Q: The target is endodeoxyribonuclease RusA, with the sequence: MFPVKTEFFLPMKKVPTVTHQEKQVKVVNGKPVFYEPDKLKAARAKLQAHLAKYVPDKPYTGPVRLMVKWCFPVTGKHKNGEYKTSKPDTDNLQKLLKDVMTDLRFWKDDALVASEIVEKFWAEVPGIFIAIEELS

The starting minibinder is: QDDDISPAELKEFLSKLKAFKKSKSKKSKKKAAQRVLTLPFSFGFKQSLKSLMKKAKKMGVSSKKIKQMKKDFDEVLKLLFELDEDQ

Predicted complex (target, then binder):
Amino acid sequence: MFPVKTEFFLPMKKVPTVTHQEKQVKVVNGKPVFYEPDKLKAARAKLQAHLAKYVPDKPYTGPVRLMVKWCFPVTGKHKNGEYKTSKPDTDNLQKLLKDVMTDLRFWKDDALVASEIVEKFWAEVPGIFIAIEELS
Amino acid sequence: QDDDISPAELKEFLSKLKAFKKSKSKKSKKKAAQRVLTLPFSFGFKQSLKSLMKKAKKMGVSSKKIKQMKKDFDEVLKLLFELDEDQ
Repeated sequence: MFPVKTEFFLPMKKVPTVTHQEKQVKVVNGKPVFYEPDKLKAARAKLQAHLAKYVPDKPYTGPVRLMVKWCFPVTGKHKNGEYKTSKPDTDNLQKLLKDVMTDLRFWKDDALVASEIVEKFWAEVPGIFIAIEELS
Repeated sequence: QDDDISPAELKEFLSKLKAFKKSKSKKSKKKAAQRVLTLPFSFGFKQSLKSLMKKAKKMGVSSKKIKQMKKDFDEVLKLLFELDEDQ
């Protein structure tokens, strides 16, 4: 039995919706050049700013369970707690989040995320809930 | 769609709200606010102020105390969302 070791909520009026799949390719002098759209850069910076104060004193070195609840601000006919079934896709959201957490040194490599639970909701209190449980 | 909260979970939530109100320094008040906002997700629900108020009412919490709970929770949200400005 493992109680959740660390939990926090990142309050955000606007939850990031752009993903790394929006990276663009253009041709410069006959060669492909990859670039990152400004929106994706802004999303990374926003996540980094919110996550920085929760970086552990020591990076996780063993396997972890990562639980994430993406809480998008309610719009139109949607109600608090209703599952969100529109884009962005959870796999793209998780890649963005884990890339930022890796850059911040929550862990050396996100391969250590051996268990991952993700949900996305419409919510009156928008943001991202994150729980990290060390596994043995 | 509404989450159920147990009496024990509601008591813990109310305890965190009380700690928030008692906190005096800006740093400690912000930290207490984070605990208040995080706790319902730890209980496995998606947060709804209406749901919390309905449950508190059903458990016999007075209307005066429910009104105070709403005020305190609005202060938590105001404090924490001041740090997240739209870009």

A: Every structure and outcome here comes from a computer model, and none has been confirmed by experiment.

Q: What do p.Gln34Phe and p.Ser42Gln do to the binder?

A: This design is predicted to bind worse, so the parent sequence stays. On binder helix 2, Gln34 hydrogen-bonds to the target's Tyr54 and Phe9 backbone, whereas phenylalanine can only rest against Phe9. Gln42 keeps the serine's hydrogen bond to target Glu7. Nearby, binder Thr38 loses its hold on the target's Glu7, Phe9 and Phe129, which may add to the cost.

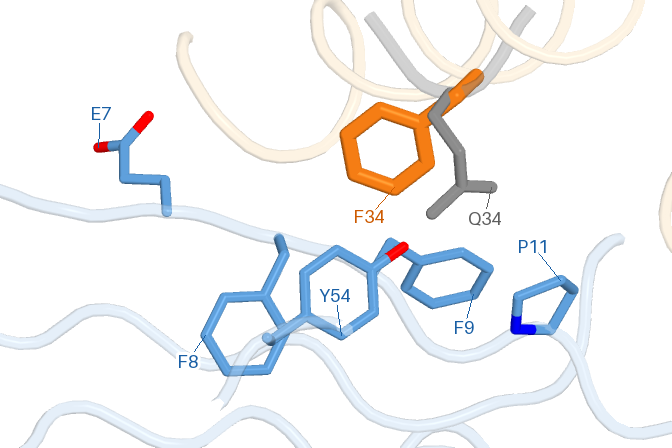
The p.Gln34Phe site near target Phe9 and Tyr54, with the old side chain gray, the new one orange and target residues blue. The close-ups each come from a single predicted structure, whose polar contacts are dashed; a bond that most other predictions lack is treated as absent in the text.

Q: What about p.Leu37Phe with p.Phe41Val, on the same helix?

A: Predicted binding is far worse, and both are dropped. Phe37 meets the same target residues as the leucine, Phe9 and Val125. Binder Phe41, however, spans the target's Phe9, Cys71 and Phe129, and valine reaches only Phe9. The short side chain probably underfills this hydrophobic patch, though crowding at position 37 could also contribute.

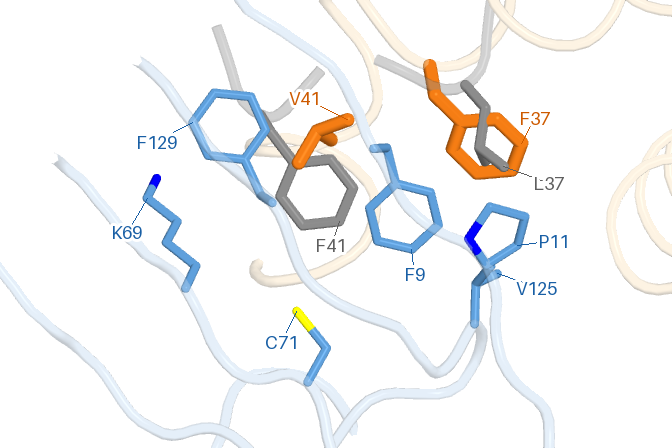
The p.Phe41Val and p.Leu37Phe sites with target Phe9, Cys71, Val125 and Phe129.

Q: And p.Leu80Ala with p.Phe81Tyr, in helix 4?

A: The pair is predicted to bind better and becomes the parent sequence. Tyr81 keeps the phenylalanine's contacts with target Pro11, Met12, Lys13, Val125 and Pro126, and adds a hydrogen bond to the Pro126 backbone, as its hydroxyl allows. Ala80 settles against Pro11, which the leucine only grazed. Either change could account for the gain.

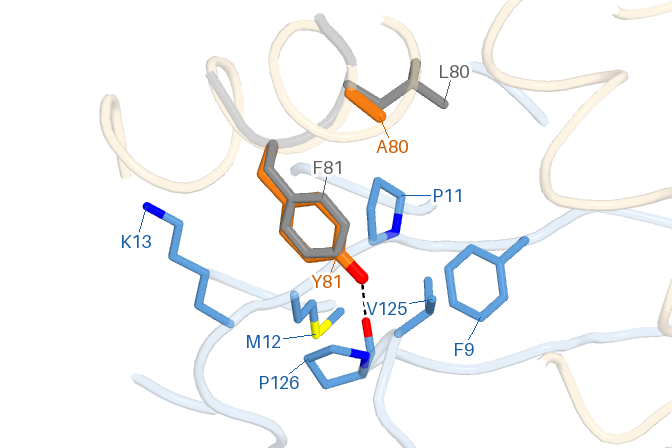
The p.Phe81Tyr and p.Leu80Ala sites with target Pro11, Met12, Lys13 and Pro126.

Q: How do p.Phe45Thr, p.Phe73Pro and p.Glu85Lys fare?

A: They are predicted to bind far worse and are discarded. The model cannot place this binder reliably, so its new contacts are unknown. In the parent sequence, Phe73 lies against target Val125, Glu85 forms a salt bridge with target Lys13, and Phe45 brushes target Lys69. Proline may disrupt helix 4, and the charge reversal may repel Lys13.

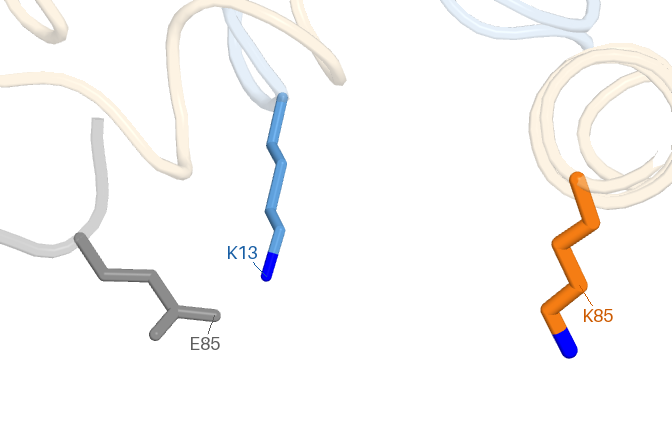
The p.Glu85Lys site beside target Lys13, with the variant superimposed on the earlier design's pose.

Q: What follows from p.Asp2Ser and p.Phe41Lys?

A: The model expects worse binding, so neither is kept. Binder position 2 makes no lasting contact as either residue. Lys41 gives up the ring's packing on target Phe9, Cys71 and Phe129 and only skims Lys69. A positive charge seems ill suited to a hydrophobic patch bordered by a lysine.

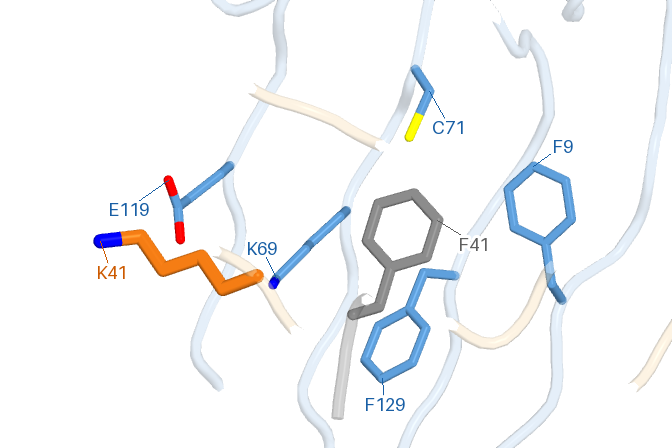
The p.Phe41Lys site with target Phe9, Lys69, Cys71 and Phe129.

Q: Suppose p.Phe41Lys comes with p.Gln34Asn instead?

A: That design is also predicted to bind worse and is set aside. The pose shifts, and Lys41 trades the hydrophobic contacts for a hydrogen bond from its backbone to target Lys69. Binder Asn34, one carbon shorter than glutamine, loses the hydrogen bond to target Tyr54.

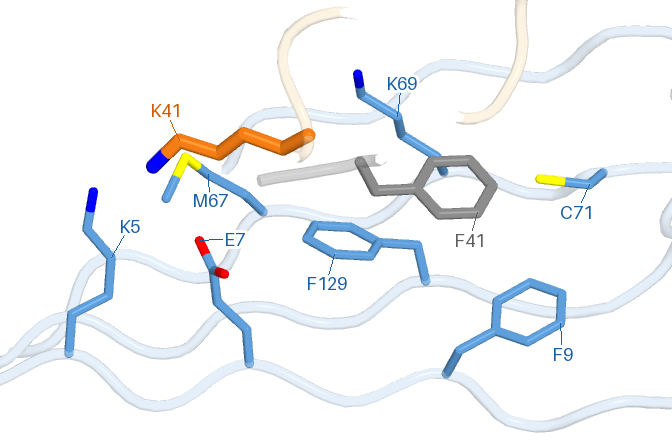
The p.Phe41Lys site with target Glu7, Phe9, Lys69 and Phe129.

Q: What happens with p.Ser48Asn and p.Tyr81Trp?

A: Predicted binding is about the same, and the parent sequence stands. Trp81 still covers target Pro11, Met12, Lys13 and Pro126, but loses Val125 and the hydrogen bond. Binder Asn48 leaves the serine's contact with target Asn80. A new salt bridge from binder Lys50 to target Glu124 may compensate, and position 81 appears to tolerate another large ring.

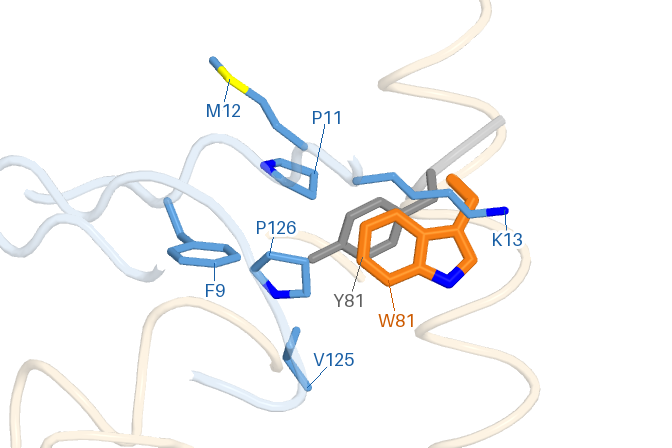
The p.Tyr81Trp site with target Pro11, Met12, Lys13 and Pro126.

Q: And the trio p.Lys46Arg, p.Lys50Arg and p.Ala80Gly?

A: Little changes in predicted binding, and they are not adopted. In the binder loop, Arg46 preserves the lysine's hydrogen bond to the target's Gly81 backbone and its packing on Phe121, while adding contacts with Asn80 and Tyr83. Arg50 drifts from target Glu124, and Gly80, lacking a methyl group, hardly reaches target Pro11. Small gains and losses may cancel.

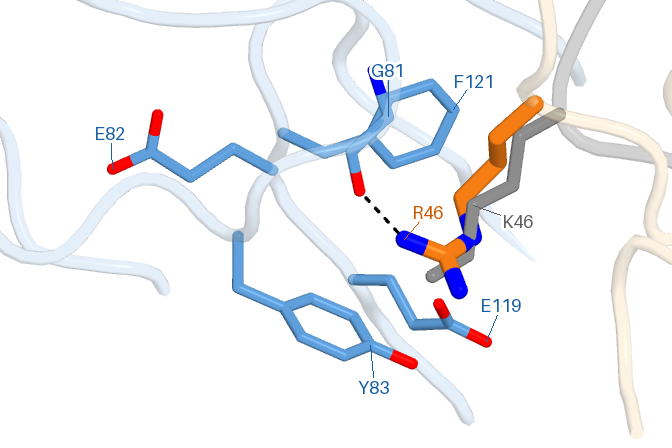
The p.Lys46Arg site with target Gly81, Tyr83 and Phe121.

Q: What do p.Phe41His and p.Phe45Met do?

A: Together they are predicted to bind better, making this the new parent sequence. His41 loses target Cys71 but still packs on Phe9 and Phe129, and its backbone hydrogen-bonds to Lys69. Unlike valine or lysine, histidine retains a flat ring, which may be what this patch needs. Met45 only brushes target Lys69, as the phenylalanine did, so the contacts do not fully explain the gain.

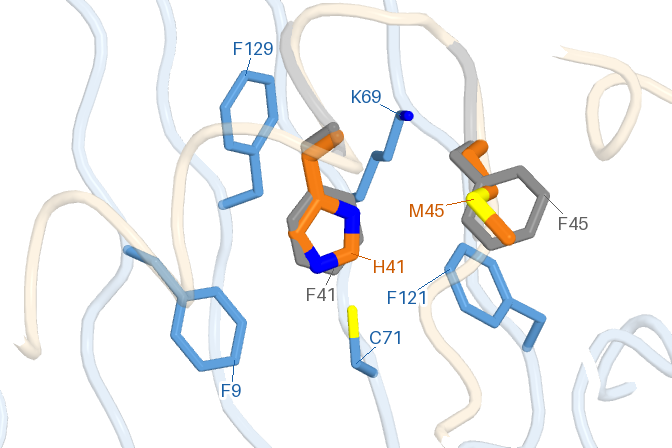
The p.Phe41His and p.Phe45Met sites with target Phe9, Lys69, Cys71 and Phe129.

Q: How about p.Asp4Glu, p.Glu12Thr and p.Leu49Phe?

A: The prediction is for worse binding, and all three are left behind. Binder positions 4 and 12 have no stable target contact before or after, and position 49, in helix 3, loses only a faint touch on target Glu124. Nothing at the interface clearly accounts for this result.

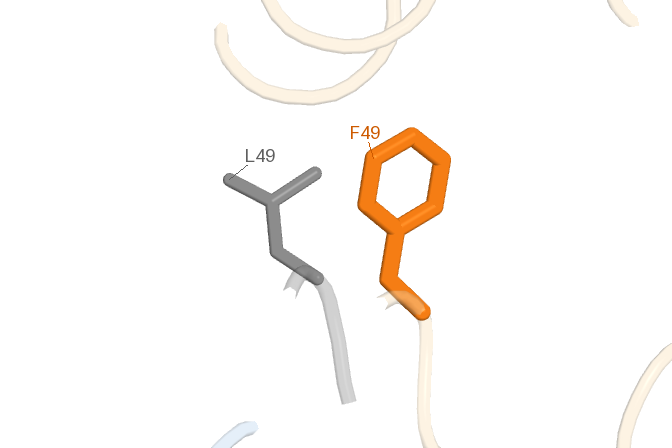
The p.Leu49Phe site, with no target residue close enough to draw.

Q: What is the effect of p.Gln47Lys with p.Glu82Lys?

A: This design is expected to bind worse, so the parent sequence is unchanged. Binder Gln47 packs on target Val125, while Lys47 merely hovers by the target's Asn80 and Gly81. Binder Lys46 and Ser48 also let go of Asn80, and binder Phe73 of Val125. Position 82 has no regular partner either way, so a loosened binder loop is one possible cause.

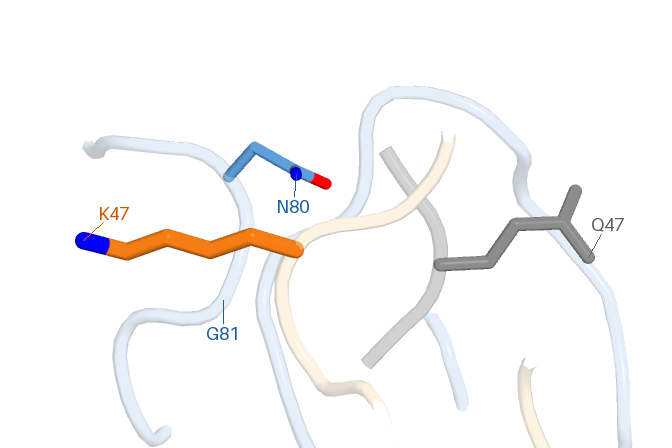
The p.Gln47Lys site near target Asn80 and Gly81, with the old binder superimposed on the new pose.

Q: And p.Lys11Arg with p.Gln34Leu?

A: They leave predicted binding roughly level and are not taken up. Leu34 exchanges the hydrogen bond to target Tyr54 for nonpolar packing on Pro11, apparently an even trade. Binder position 11, in helix 1, stays clear of the target.

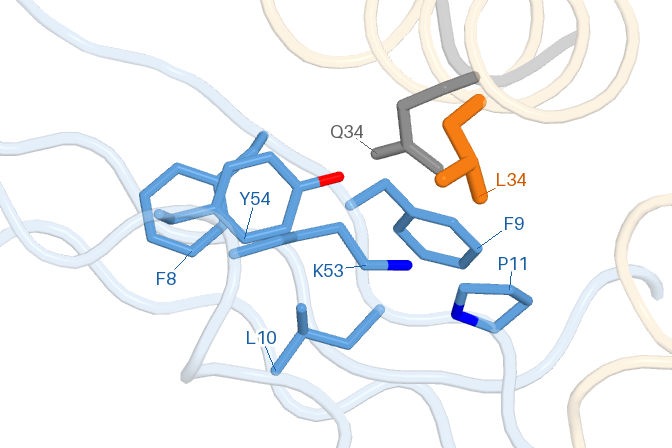
The p.Gln34Leu site with target Phe9, Pro11, Lys53 and Tyr54.

Q: What if p.Gln34Leu is combined with p.Pro40Leu and p.Gln47Lys?

A: This combination is predicted to bind better and takes over as the parent sequence. Leu34 again swaps target Tyr54 for Pro11, and Lys47 again leaves Val125. Leu40 only grazes Val125, but binder Leu37 and His41 now pack on it, and His41 hydrogen-bonds to its backbone. Binder Ser42 loses its bond to target Glu7. Removing a proline may let helix 2 seat more closely, though no design tests that mutation alone.

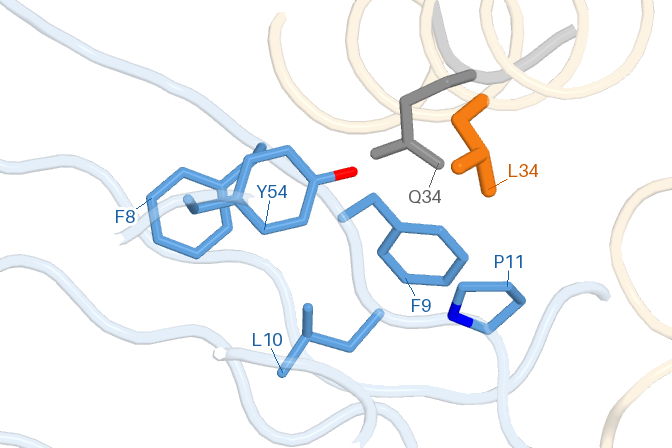
The p.Gln34Leu site with target Phe9, Pro11 and Tyr54.

Q: What comes of p.Pro7Ala, p.Lys31Asp and p.Glu82Lys?

A: The model sees no real difference in binding, so the parent sequence remains. On helix 2, Asp31 makes a salt bridge with target Lys53, where the lysine had no partner, while binder Asp86 loses contact with target Lys14. Binder positions 7 and 82 stay out of the interface.

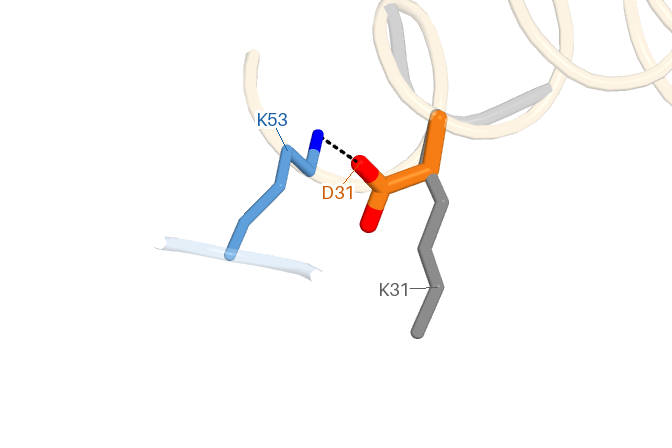
The p.Lys31Asp site beside target Lys53.

Q: And p.Glu12Thr with p.Lys30Val?

A: Predicted binding holds steady, and neither is carried forward. These binder positions, in helices 1 and 2, have no consistent target contact with either side chain, so removing their charges probably matters little.

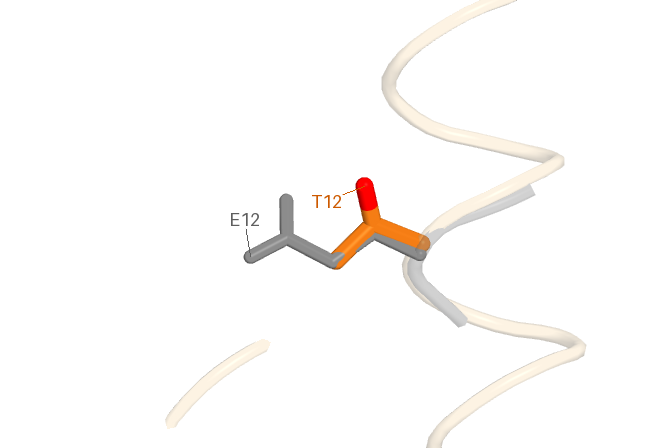
The p.Glu12Thr site, with no target residue near enough to show.

Q: What about p.Lys26Tyr and p.Lys65Glu?

A: The design is predicted to bind about as well as the parent sequence, which stays. Neither the new ring on binder helix 2 nor the reversed charge on helix 4 engages the target, and nor did the lysines.

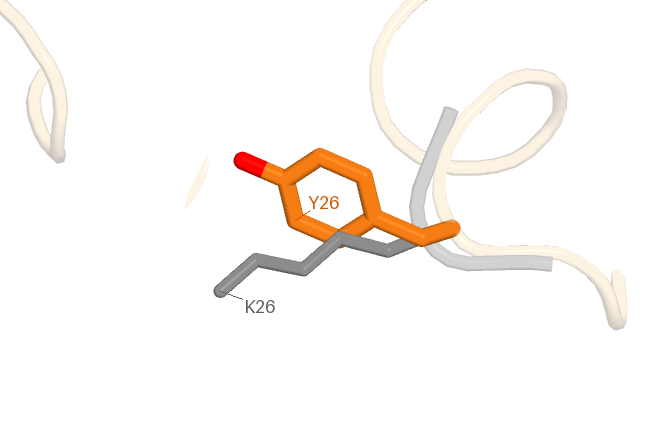
The p.Lys26Tyr site, with no target residue within drawing range.

Q: How does p.Lys31Asp do alongside p.Asp4Glu?

A: There is no appreciable change in predicted binding, and both are passed over. Asp31 again pairs with target Lys53, and binder Asp86 again leaves target Lys14. Glu4 finds no partner. Since p.Asp4Glu and p.Glu12Thr each appear in a neutral design, p.Leu49Phe is the likeliest cause of the earlier setback with those two, although the parent sequence differs.

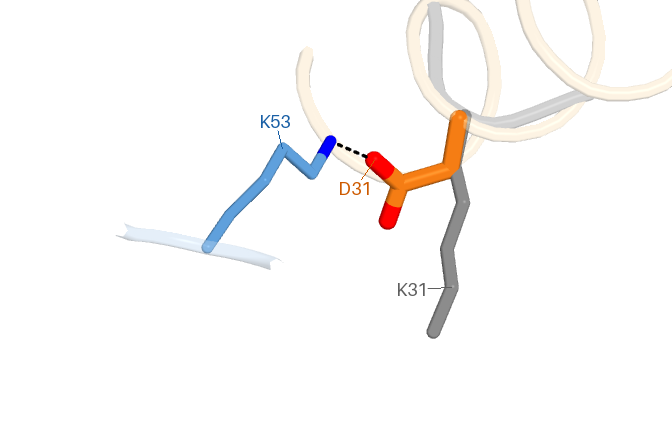
The p.Lys31Asp site and target Lys53.

Q: What do p.Leu37Trp and p.Tyr81Ile do?

A: They are predicted to bind far worse and are rejected. Trp37 keeps the leucine's contacts with target Phe9 and Val125. Ile81 retains only target Lys13, losing Pro11, Met12, Val125, Pro126 and the hydrogen bond, and binder Ala80 comes off Pro11. A branched side chain probably cannot bridge these target segments as a broad ring does, though the bulk of Trp37 may share the blame.

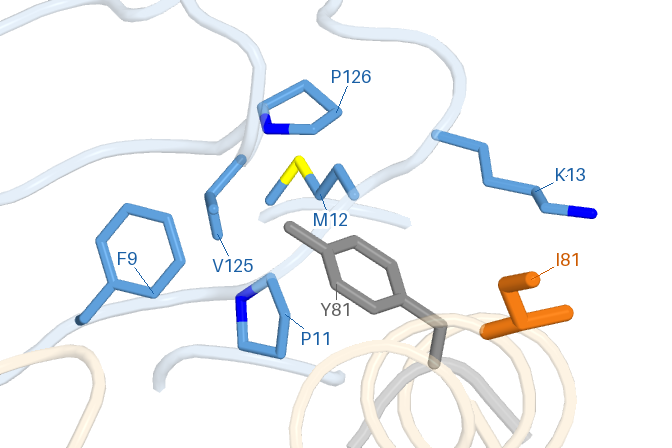
The p.Tyr81Ile site with target Pro11, Met12, Lys13, Val125 and Pro126.

Q: And p.Ser28Ala with p.Lys31Asp?

A: Predicted binding is essentially unchanged, so the parent sequence is retained. Binder position 28 has no lasting contact as serine or alanine. Asp31 once more gains target Lys53 as binder Asp86 loses target Lys14. The salt bridge may be too exposed to add much, or that loss may offset it.

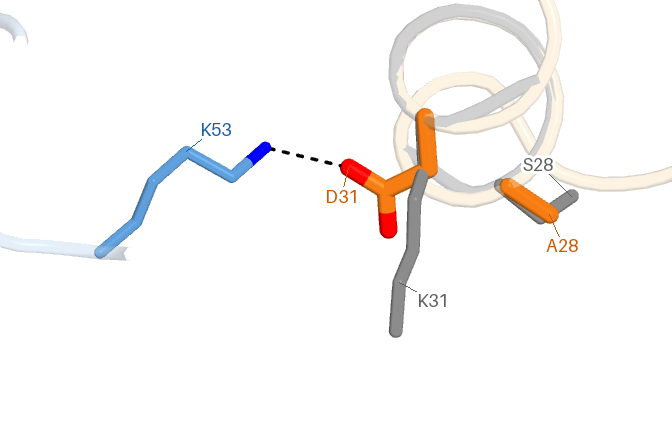
The p.Lys31Asp and p.Ser28Ala sites with target Lys53.

Q: Which design is best overall?

A: It is the one carrying p.Gln34Leu, p.Pro40Leu, p.Phe41His, p.Phe45Met, p.Gln47Lys, p.Leu80Ala and p.Phe81Tyr. It is predicted to bind far better than the starting design, with a confidently modelled interface. Its sequence is: QDDDISPAELKEFLSKLKAFKKSKSKKSKKKAALRVLTLLHSFGMKKSLKSLMKKAKKMGVSSKKIKQMKKDFDEVLKLAYELDEDQ

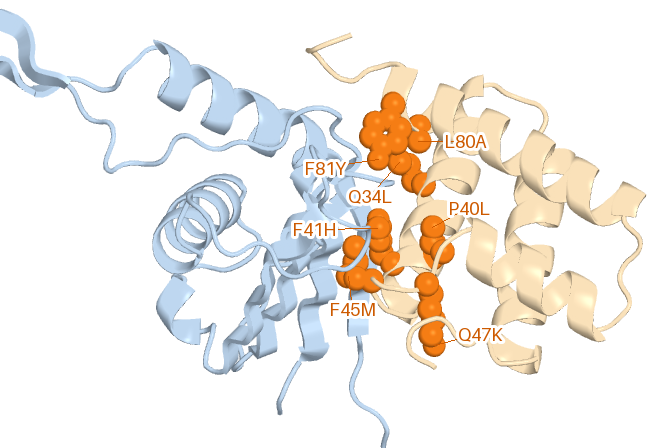
The final complex, with the target pale blue, the binder pale orange and side chains that differ from the start as orange spheres.

Q: So what does this target want from a binder?

A: The predictions favor covering the target's surface around Phe9, Pro11, Val125 and Phe129 with two helices. On binder helix 2, that means leucine at 37, a ring such as histidine at 41, and Thr38 hydrogen-bonding to the target's Phe9 backbone. Leucine or glutamine suits 34, and the best design has leucine in place of proline at 40.

On helix 4, they favor a large aromatic at 81, with tyrosine able to bond to the target's Pro126 backbone, beside a small residue at 80 and Leu77 against target Val125. In the final model's binder loops, Met45 lies on target Lys69, Cys71 and Phe121, while Asp84 and Asp86 form salt bridges with the target's Lys46.

The predictions argue against valine or lysine at binder position 41 and isoleucine at 81 and, less certainly, against bulky rings at 37 or 49, proline at 73 and lysine at 85. All these readings come from combined mutations. Changes away from the interface, and an extra salt bridge at its edge, bring no predicted gain.